The target is a bifunctional nuclease from Leptospiraceae, and the sequence shown may be a single domain of it. Its binding site combines a strand and adjoining loop, a helix, and a segment further along the chain.

Target sequence: MDLVEAKISDISLTNVGFAVFLKTKDDSDSRVVPIFIGPLETHSITSVLDGTKPPRPMTHDLMTVLLGTLNVSIIKISIEEIIDNTFYAKITLRKDEDVIVLDARPSDSIALALRANAPIYLAKKVIEEAGIEMKDEEIPGESIAREKISQLPKTQLEILQESLNNALRTEDYETAARIRDQIKKLIENS

Starting binder, a three-helix miniprotein of 66 residues: NPSPAERARLERLGERFYDNALRWFEEGSEDGLEEALELQRELLKSPMGRRIFIRFTREIMERLLQ

The two are predicted to dock like this:
């Protein structure tokens, strides 16, 4: 497996939610890999990047404490393959002389790597399959919104669907009708 | 090192980004999305703007997740 160390290049809003953009640490490689993330993962990642500590630990904070309590360290995370437009990641742990490899979502892997200051890797085949050339001062989210909208997490859609369920539960049928129209418009514009 | 005036300018852009992103997420306002994307472009041009953008993105998510 040919792995290349990467970093977060950017986080950007799109018409369907947020994406994290990864690039290799080789400055001569202009490609970025988009990882679409949901609201919970966006909140977790931006909380670490912002340096804000919430009053209660988030799930990823709790996982970090749990690992530390068990004397387990995160060695690295790696985004290793794409199957049916789904990215597959691994978290490599160490306990004493044992190495443990977990299957994980890229978003969770990134959130934990940032907290642990663990290196992030991309498989070369992931870069070749999903990498997008970014040149000039283009913002990556603008390009991705145009080309890959069908692969985006549906954060707007998820929010509207939950609002619709709530409106139906409370028998607010006028609100439900408006939300259905917004969902239809969102889907048509994708 | 940005001046106090530049910091204030970027902070106001961040506040507008927050408001317009919420108009998109909560109301489906396409004008809100378009304005948020334009504000995002300006914010991401500098290190301070990027920090402000990240903070407001976190705050948007806190609002949406309650």
């Amino acid at each position: 497996m040919d792995l290349v160390e990467a970093k977060i290049s950017d986080i950007s809003l799109t018409n369907v939610g947020f994406a994290v953009f990864l690039k290799t640490k080789d400055d001569s490689d202009s490609r970025v890999v988009p990882i679409f993330i949901g609201p919970l993962e966006t909140h977790s990642i931006t909380s670490v990047l912002d340096g804000t500590k919430p009053p209660r630990p988030m799930t990823h904070d709790l996982m970090t404490v749990l690992l530390g309590t068990l004397n387990v360290s995160i060695i690295k995370i790696s985004i290793e393959e794409i199957i049916d437009n789904t990215f597959y990641a691994k978290i490599t742990l160490r306990k004493d002389e044992d190495v443990i490899v977990l299957d994980a979502r890229p978003s969770d892997s990134i959130a934990l790597a940032l907290r642990a200051n663990a290196p992030i890797y991309l498989a070369k085949k992931v870069i070749e399959e999903a990498g997008i050339e970014m040149k000039d001062e283009e913002i990556p989210g603008e390009s991705i919104a145009r080309e890959k909208i069908s692969q985006l997490p549906k954060t707007q859609l998820e929010i509207l669907q939950e609002s619709l369920n709530n409106a139906l539960r409370t028998e607010d049928y006028e609100t439900a009708a408006r939300i259905r129209d917004q969902i239809k418009k969102l889907i048509e514009n994708s | 090192n940005p001046s106090p005036a530049e910091r204030a300018r970027l902070e106001r852009l961040g506040e507008r980004f927050y408001d317009n992103a919420l108009r998109w997420f909560e109301e489906g306002s396409e004008d809100g999305l378009e304005e948020a994307l334009e504000l995002q472009r300006e914010l991401l041009k500098s290190p301070m703007g990027r920090r402000i953008f990240i903070r407001f993105t976190r705050e948007i998510m806190e609002r949406l997740l309650q």

The target's strand and loop include D10 to N15, with F18 nearby, the helix spans P39 to D50, and the later segment includes I139 and E142. All structures and outcomes below are model predictions, and none has been measured. Each step modifies the best design so far and is compared with it.

## Step 1: R50 and R58

Together, R50→Y and R58→N are predicted to diminish binding sharply. On the binder's third helix, these arginines form salt bridges with target D10 and D50, respectively, and both bridges disappear. N58 hydrogen-bonds to target H43 and T46 but no longer reaches S47 or T52. Lost charge pairing is a plausible cause.

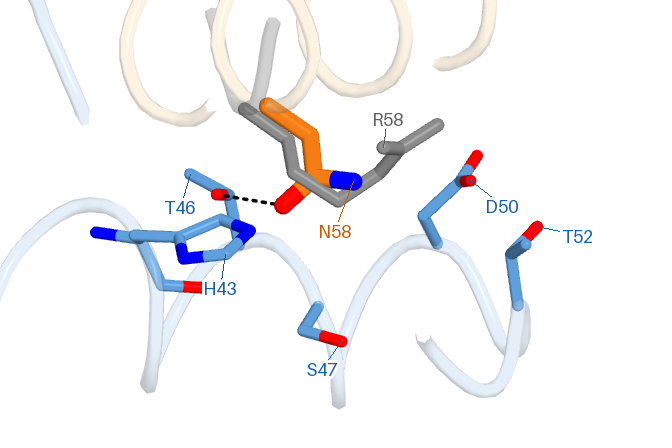
R58→N beside target H43, T46, S47, D50 and T52, with the old side chain gray, the new one orange and target residues blue. Here and below, any dashes link polar atoms that lie close in one sampled model; the text goes by what most predictions agree on, which may be fewer bonds.

## Step 2: F25

F25→L, in the first helix, leaves predicted binding about the same. Phenylalanine rests against target L13 and F18, whereas leucine only grazes F18, so the ring's contacts appear dispensable. The starting design stays.

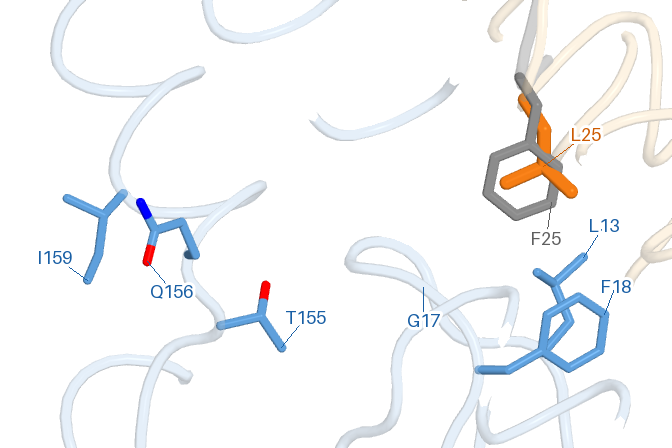
F25→L with target L13, G17 and F18.

## Step 3: W24

The predicted effect of W24→T is negative. The large indole on the first helix lies against target Q156, while threonine only brushes I159. The smaller side chain probably covers too little surface.

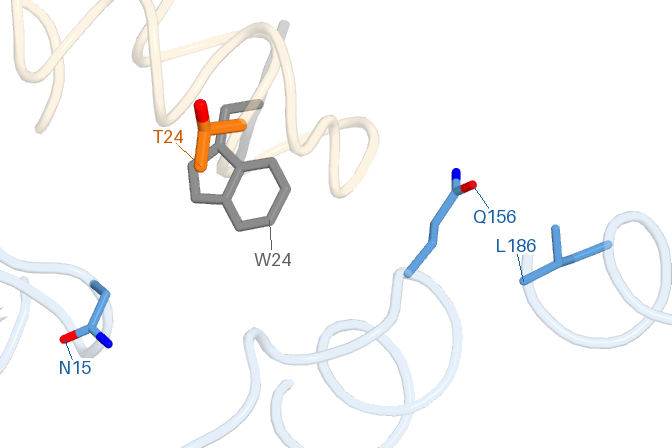
W24→T with target N15, Q156 and L186.

## Step 4: L64 and L65

Combining L64→M and L65→M at the end of the third helix has a neutral predicted effect, and neither is kept. Position 64 has no stable target contact either way. M65 loses target P39 but retains L40 and H43, suggesting that another hydrophobic side chain can serve here.

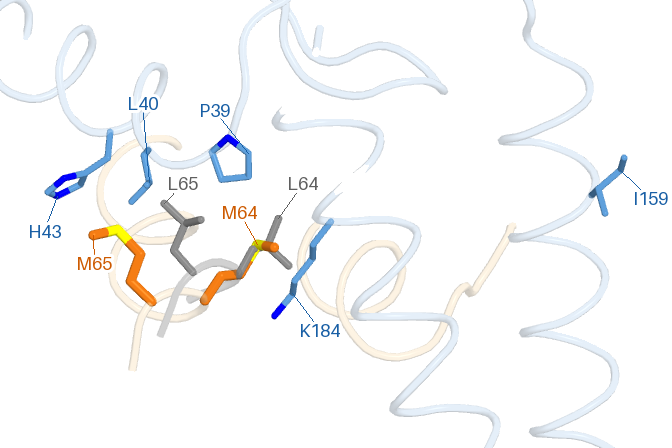
L65→M and L64→M with target P39, L40 and H43.

## Step 5: R41

R41→L, in the second helix, is predicted to diminish binding. Leucine preserves the contact with target I139, but the salt bridge to E142 becomes simple packing. Setting a hydrocarbon against that carboxylate is a likely cost.

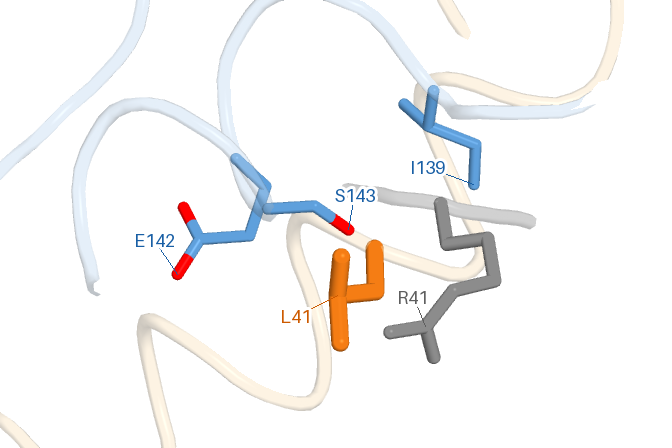
R41→L with target I139, E142 and S143.

## Step 6: R41

With R41→N, predicted binding is essentially unchanged, and arginine stays. Asparagine also contacts target I139 and replaces the salt bridge with a hydrogen bond to E142. Read alongside step 5, this suggests that E142 needs a polar partner, which need not be charged.

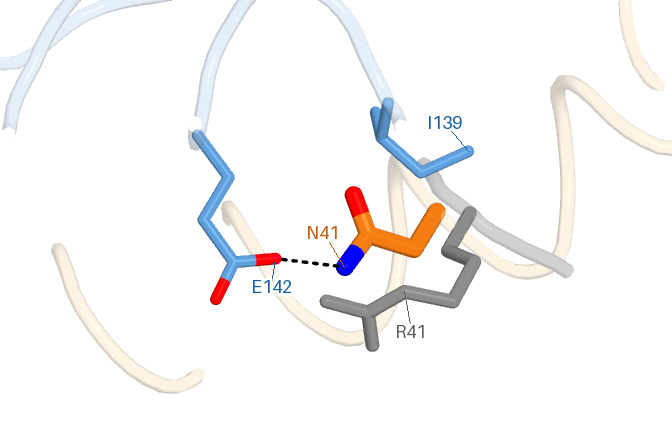
R41→N with target I139 and E142.

## Step 7: G28

G28→S makes no appreciable predicted difference and is not retained. This loop glycine only skims target Q182, and serine makes no lasting contact, consistent with a peripheral position.

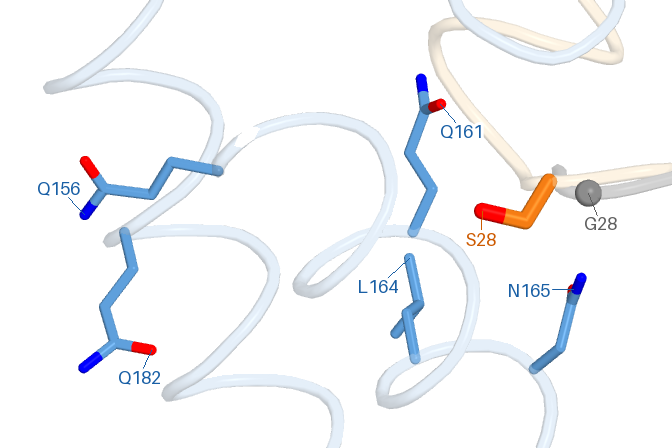
G28→S with target Q156, N165 and Q182.

## Step 8: Q40

For Q40→G, the predicted effect is strongly negative. From the second helix, glutamine lies against target S12 and L13 and hydrogen-bonds to the L13 backbone. Glycine does none of this, and the binder shifts. Its L37 gains target T14, but F25 leaves L13 and the R41 bridge to E142 breaks. Q40 appears to anchor the pose, and glycine may also weaken the helix.

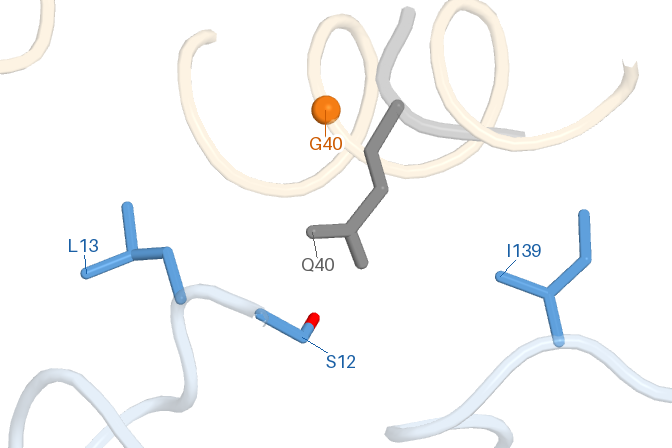
Q40→G with target S12, L13 and I139.

## Step 9: L44

L44→K is predicted to boost binding and is carried forward. Leucine, one helical turn beyond Q40, contacts only target I139. Lysine keeps that contact and adds a salt bridge to D10 and hydrogen bonds to S12 and the I11 backbone. Its long chain and charged tip seem well matched to a hydrophobic spot beside a polar strand edge.

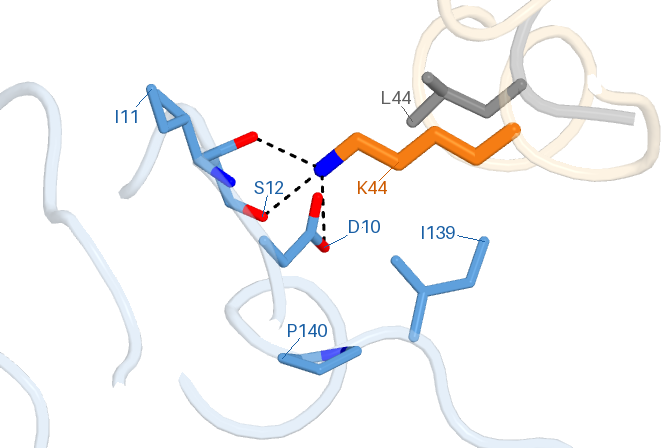
L44→K with target D10, I11, S12 and I139.

## Step 10: W24 and M61

The pair W24→F and M61→A has a positive predicted effect, giving a new best design so far. In the lysine-bearing design, W24 only grazes target T14 and N15, whereas F24 settles against N15. On the third helix, A61 gives up methionine's contact with target F18 but keeps P39, T42 and H43.

Binder R58, I60 and L64 gain packing against T46, F18 and P39, respectively, while K44 loses some against D10. Alanine may let the helix sit closer, but neither change can be credited alone.

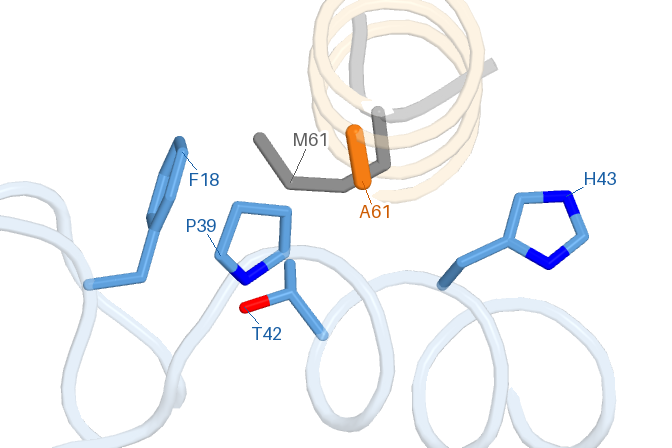
M61→A with target F18, P39, T42 and H43.

## Step 11: A21 and I54

A large drop in binding is predicted for A21→Y with I54→P. Tyrosine packs against target L13, which alanine only grazed, and proline keeps L49 and D50 but loses T46. The pose moves, and binder F17, F24 and F25 lose contacts with F18, N15 and L13, respectively. Proline may distort the third helix, or tyrosine may crowd the first.

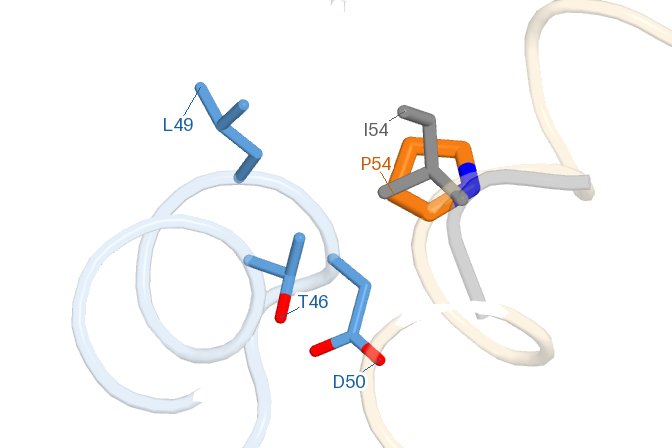
I54→P with target T46, L49 and D50, the old binder overlaid on the new pose.

## Step 12: Q40

Q40→L has a negative predicted effect. Leucine still touches target S12 but loses L13 and cannot hydrogen-bond to its backbone. Binder F17 also loses L13, and K44 its bond to S12. Since both glycine and leucine fall short, the glutamine amide appears to supply something that bulk alone cannot.

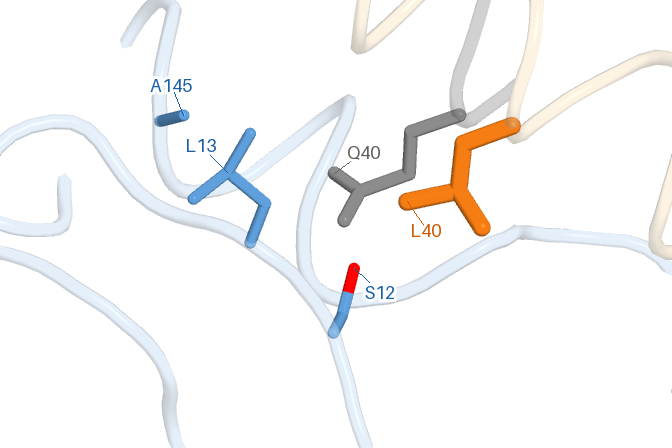
Q40→L with target S12, L13 and A145.

## Step 13: R58 and L64

Introducing R58→S and L64→Y is predicted to diminish binding greatly. Serine hydrogen-bonds to target H43, T46 and S47 but is too short for D50 and T52. Y64 keeps leucine's contact with target P39, while binder L65 loses its own. As in step 1, nearby hydrogen bonds seem a poor trade for arginine's reach, although tyrosine may contribute.

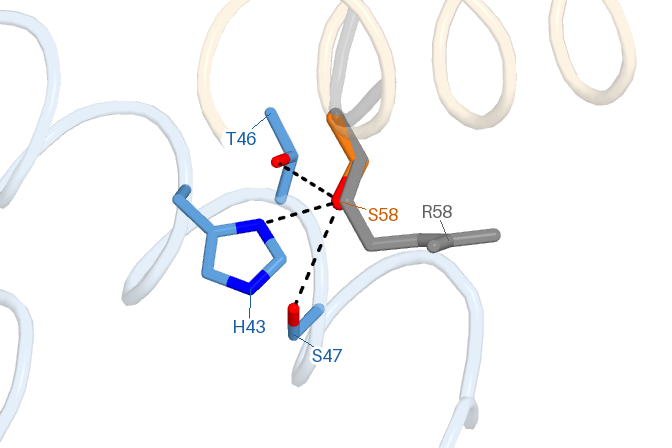
R58→S with target H43, T46 and S47, the old binder overlaid on the new pose.

## Step 14: K45 and R50

Predicted binding holds level with K45→A and R50→Q, and neither is adopted. K45 only skims target I139, and alanine has no steady contact. Q50 gives up the salt bridge to target D10, perhaps at little cost because K44 also pairs with that aspartate.

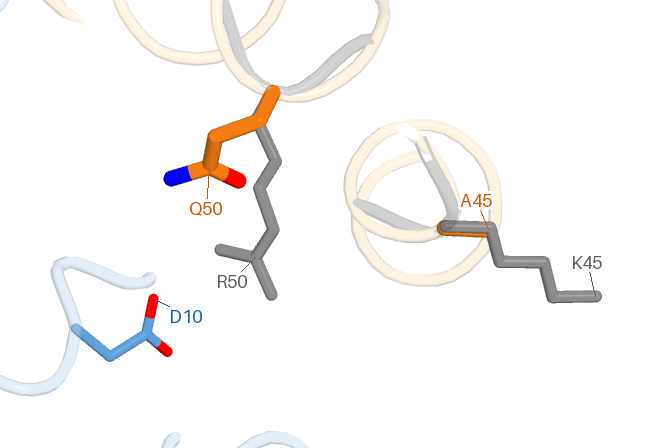
R50→Q and K45→A with target D10, the old binder overlaid on the new pose.

## Step 15: T57 and R58

T57→D plus R58→K gives a strongly negative predicted effect. Lysine preserves the links to target D50 and T52 but loses T46, and binder F17 loses L13 and F18. D57 touches target F18 and T46, as threonine did, so it places a charge against a largely nonpolar surface. That may be costly, though the two changes cannot be separated.

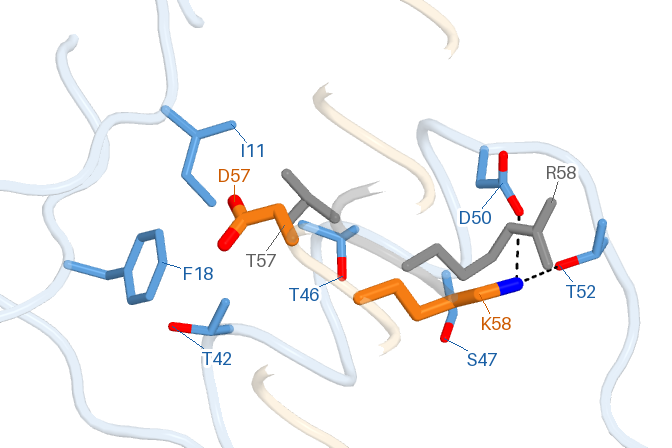
R58→K and T57→D with target F18, T46, S47, D50 and T52.

## Step 16: L37 and E38

L37→I with E38→R is predicted to be neutral, so the best design so far stands. On the second helix, position 37 trades target L13 for E142, binder F17 loses L13, and position 38 has no stable contact with either charge. The contacts do not explain why the losses at L13 cost so little.

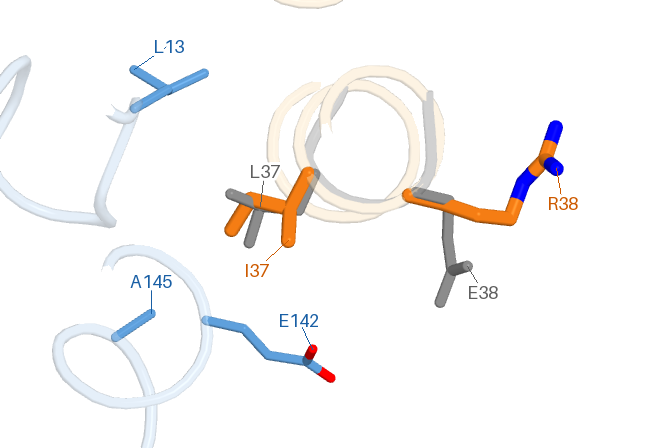
L37→I and E38→R with target L13, E142 and A145, the old binder overlaid on the new pose.

## Step 17: F24 and R50

Little predicted change follows from F24→R and R50→Q, which are not kept. R24 replaces packing against target N15 with a hydrogen bond to its backbone, so a long polar side chain seems acceptable here. Q50 again loses the bridge to D10, while binder K44 gains contact with I139.

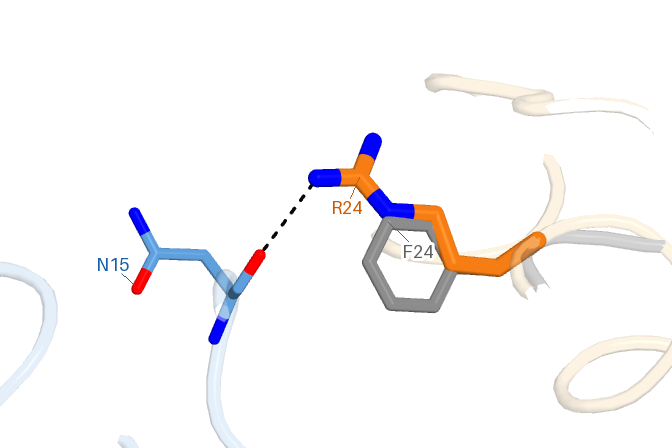
F24→R with target N15, the old binder overlaid on the new pose.

## Step 18: E38

E38→D leaves predicted binding where it was, and glutamate remains. Neither acid makes a steady target contact, so shortening the side chain removes no interaction.

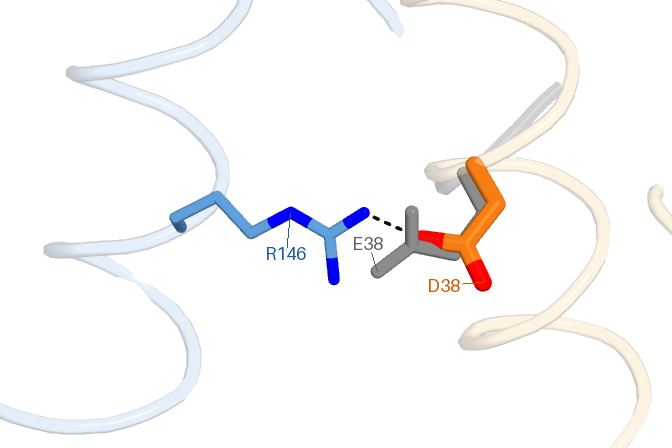
E38→D with target R146.

## The final design

The best design overall comes from step 10 and carries W24→F, L44→K and M61→A. It is predicted to bind far better than the start, with a confidently modelled interface.

Final sequence: NPSPAERARLERLGERFYDNALRFFEEGSEDGLEEALELQRELKKSPMGRRIFIRFTREIAERLLQ

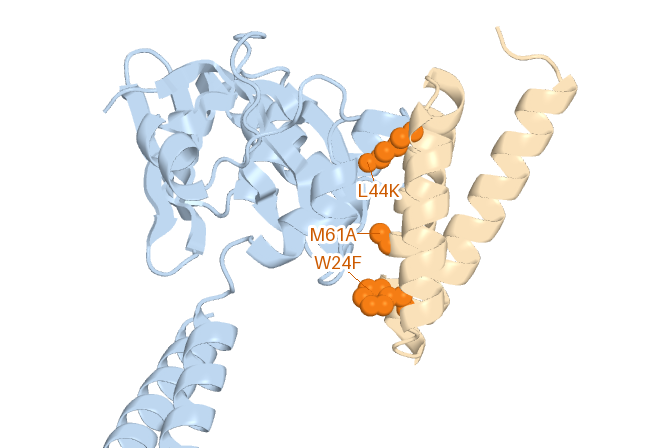
The final complex, with the target pale blue, the binder pale orange and side chains that differ from the start shown as orange spheres.

## What the predictions favor

Along the target's strand, the predictions favor polar side chains that reach the backbone: glutamine at binder position 40 for L13, and lysine at 44 for I11, S12 and D10. Position 41 needs a polar partner for target E142, either arginine or asparagine. Binder F17, F25, L33 and L37 provide hydrophobic cover around L13, with some latitude at 25 and 37. Position 24 appears to suit a large side chain, such as phenylalanine or arginine.

Against the target's helix, the favored arrangement has binder R58 reaching D50 and T52, with uncharged I54, T57, A61 and L65 packing alongside. Every replacement of R58 fares much worse, though always with a second change. Positions 28, 38 and 45 appear tolerant, as does 50 when K44 is present.

The predictions argue against glycine or leucine at 40, leucine at 41 and threonine at 24. On the weaker evidence of paired changes, they also discourage proline at 54, tyrosine at 21 and aspartate at 57.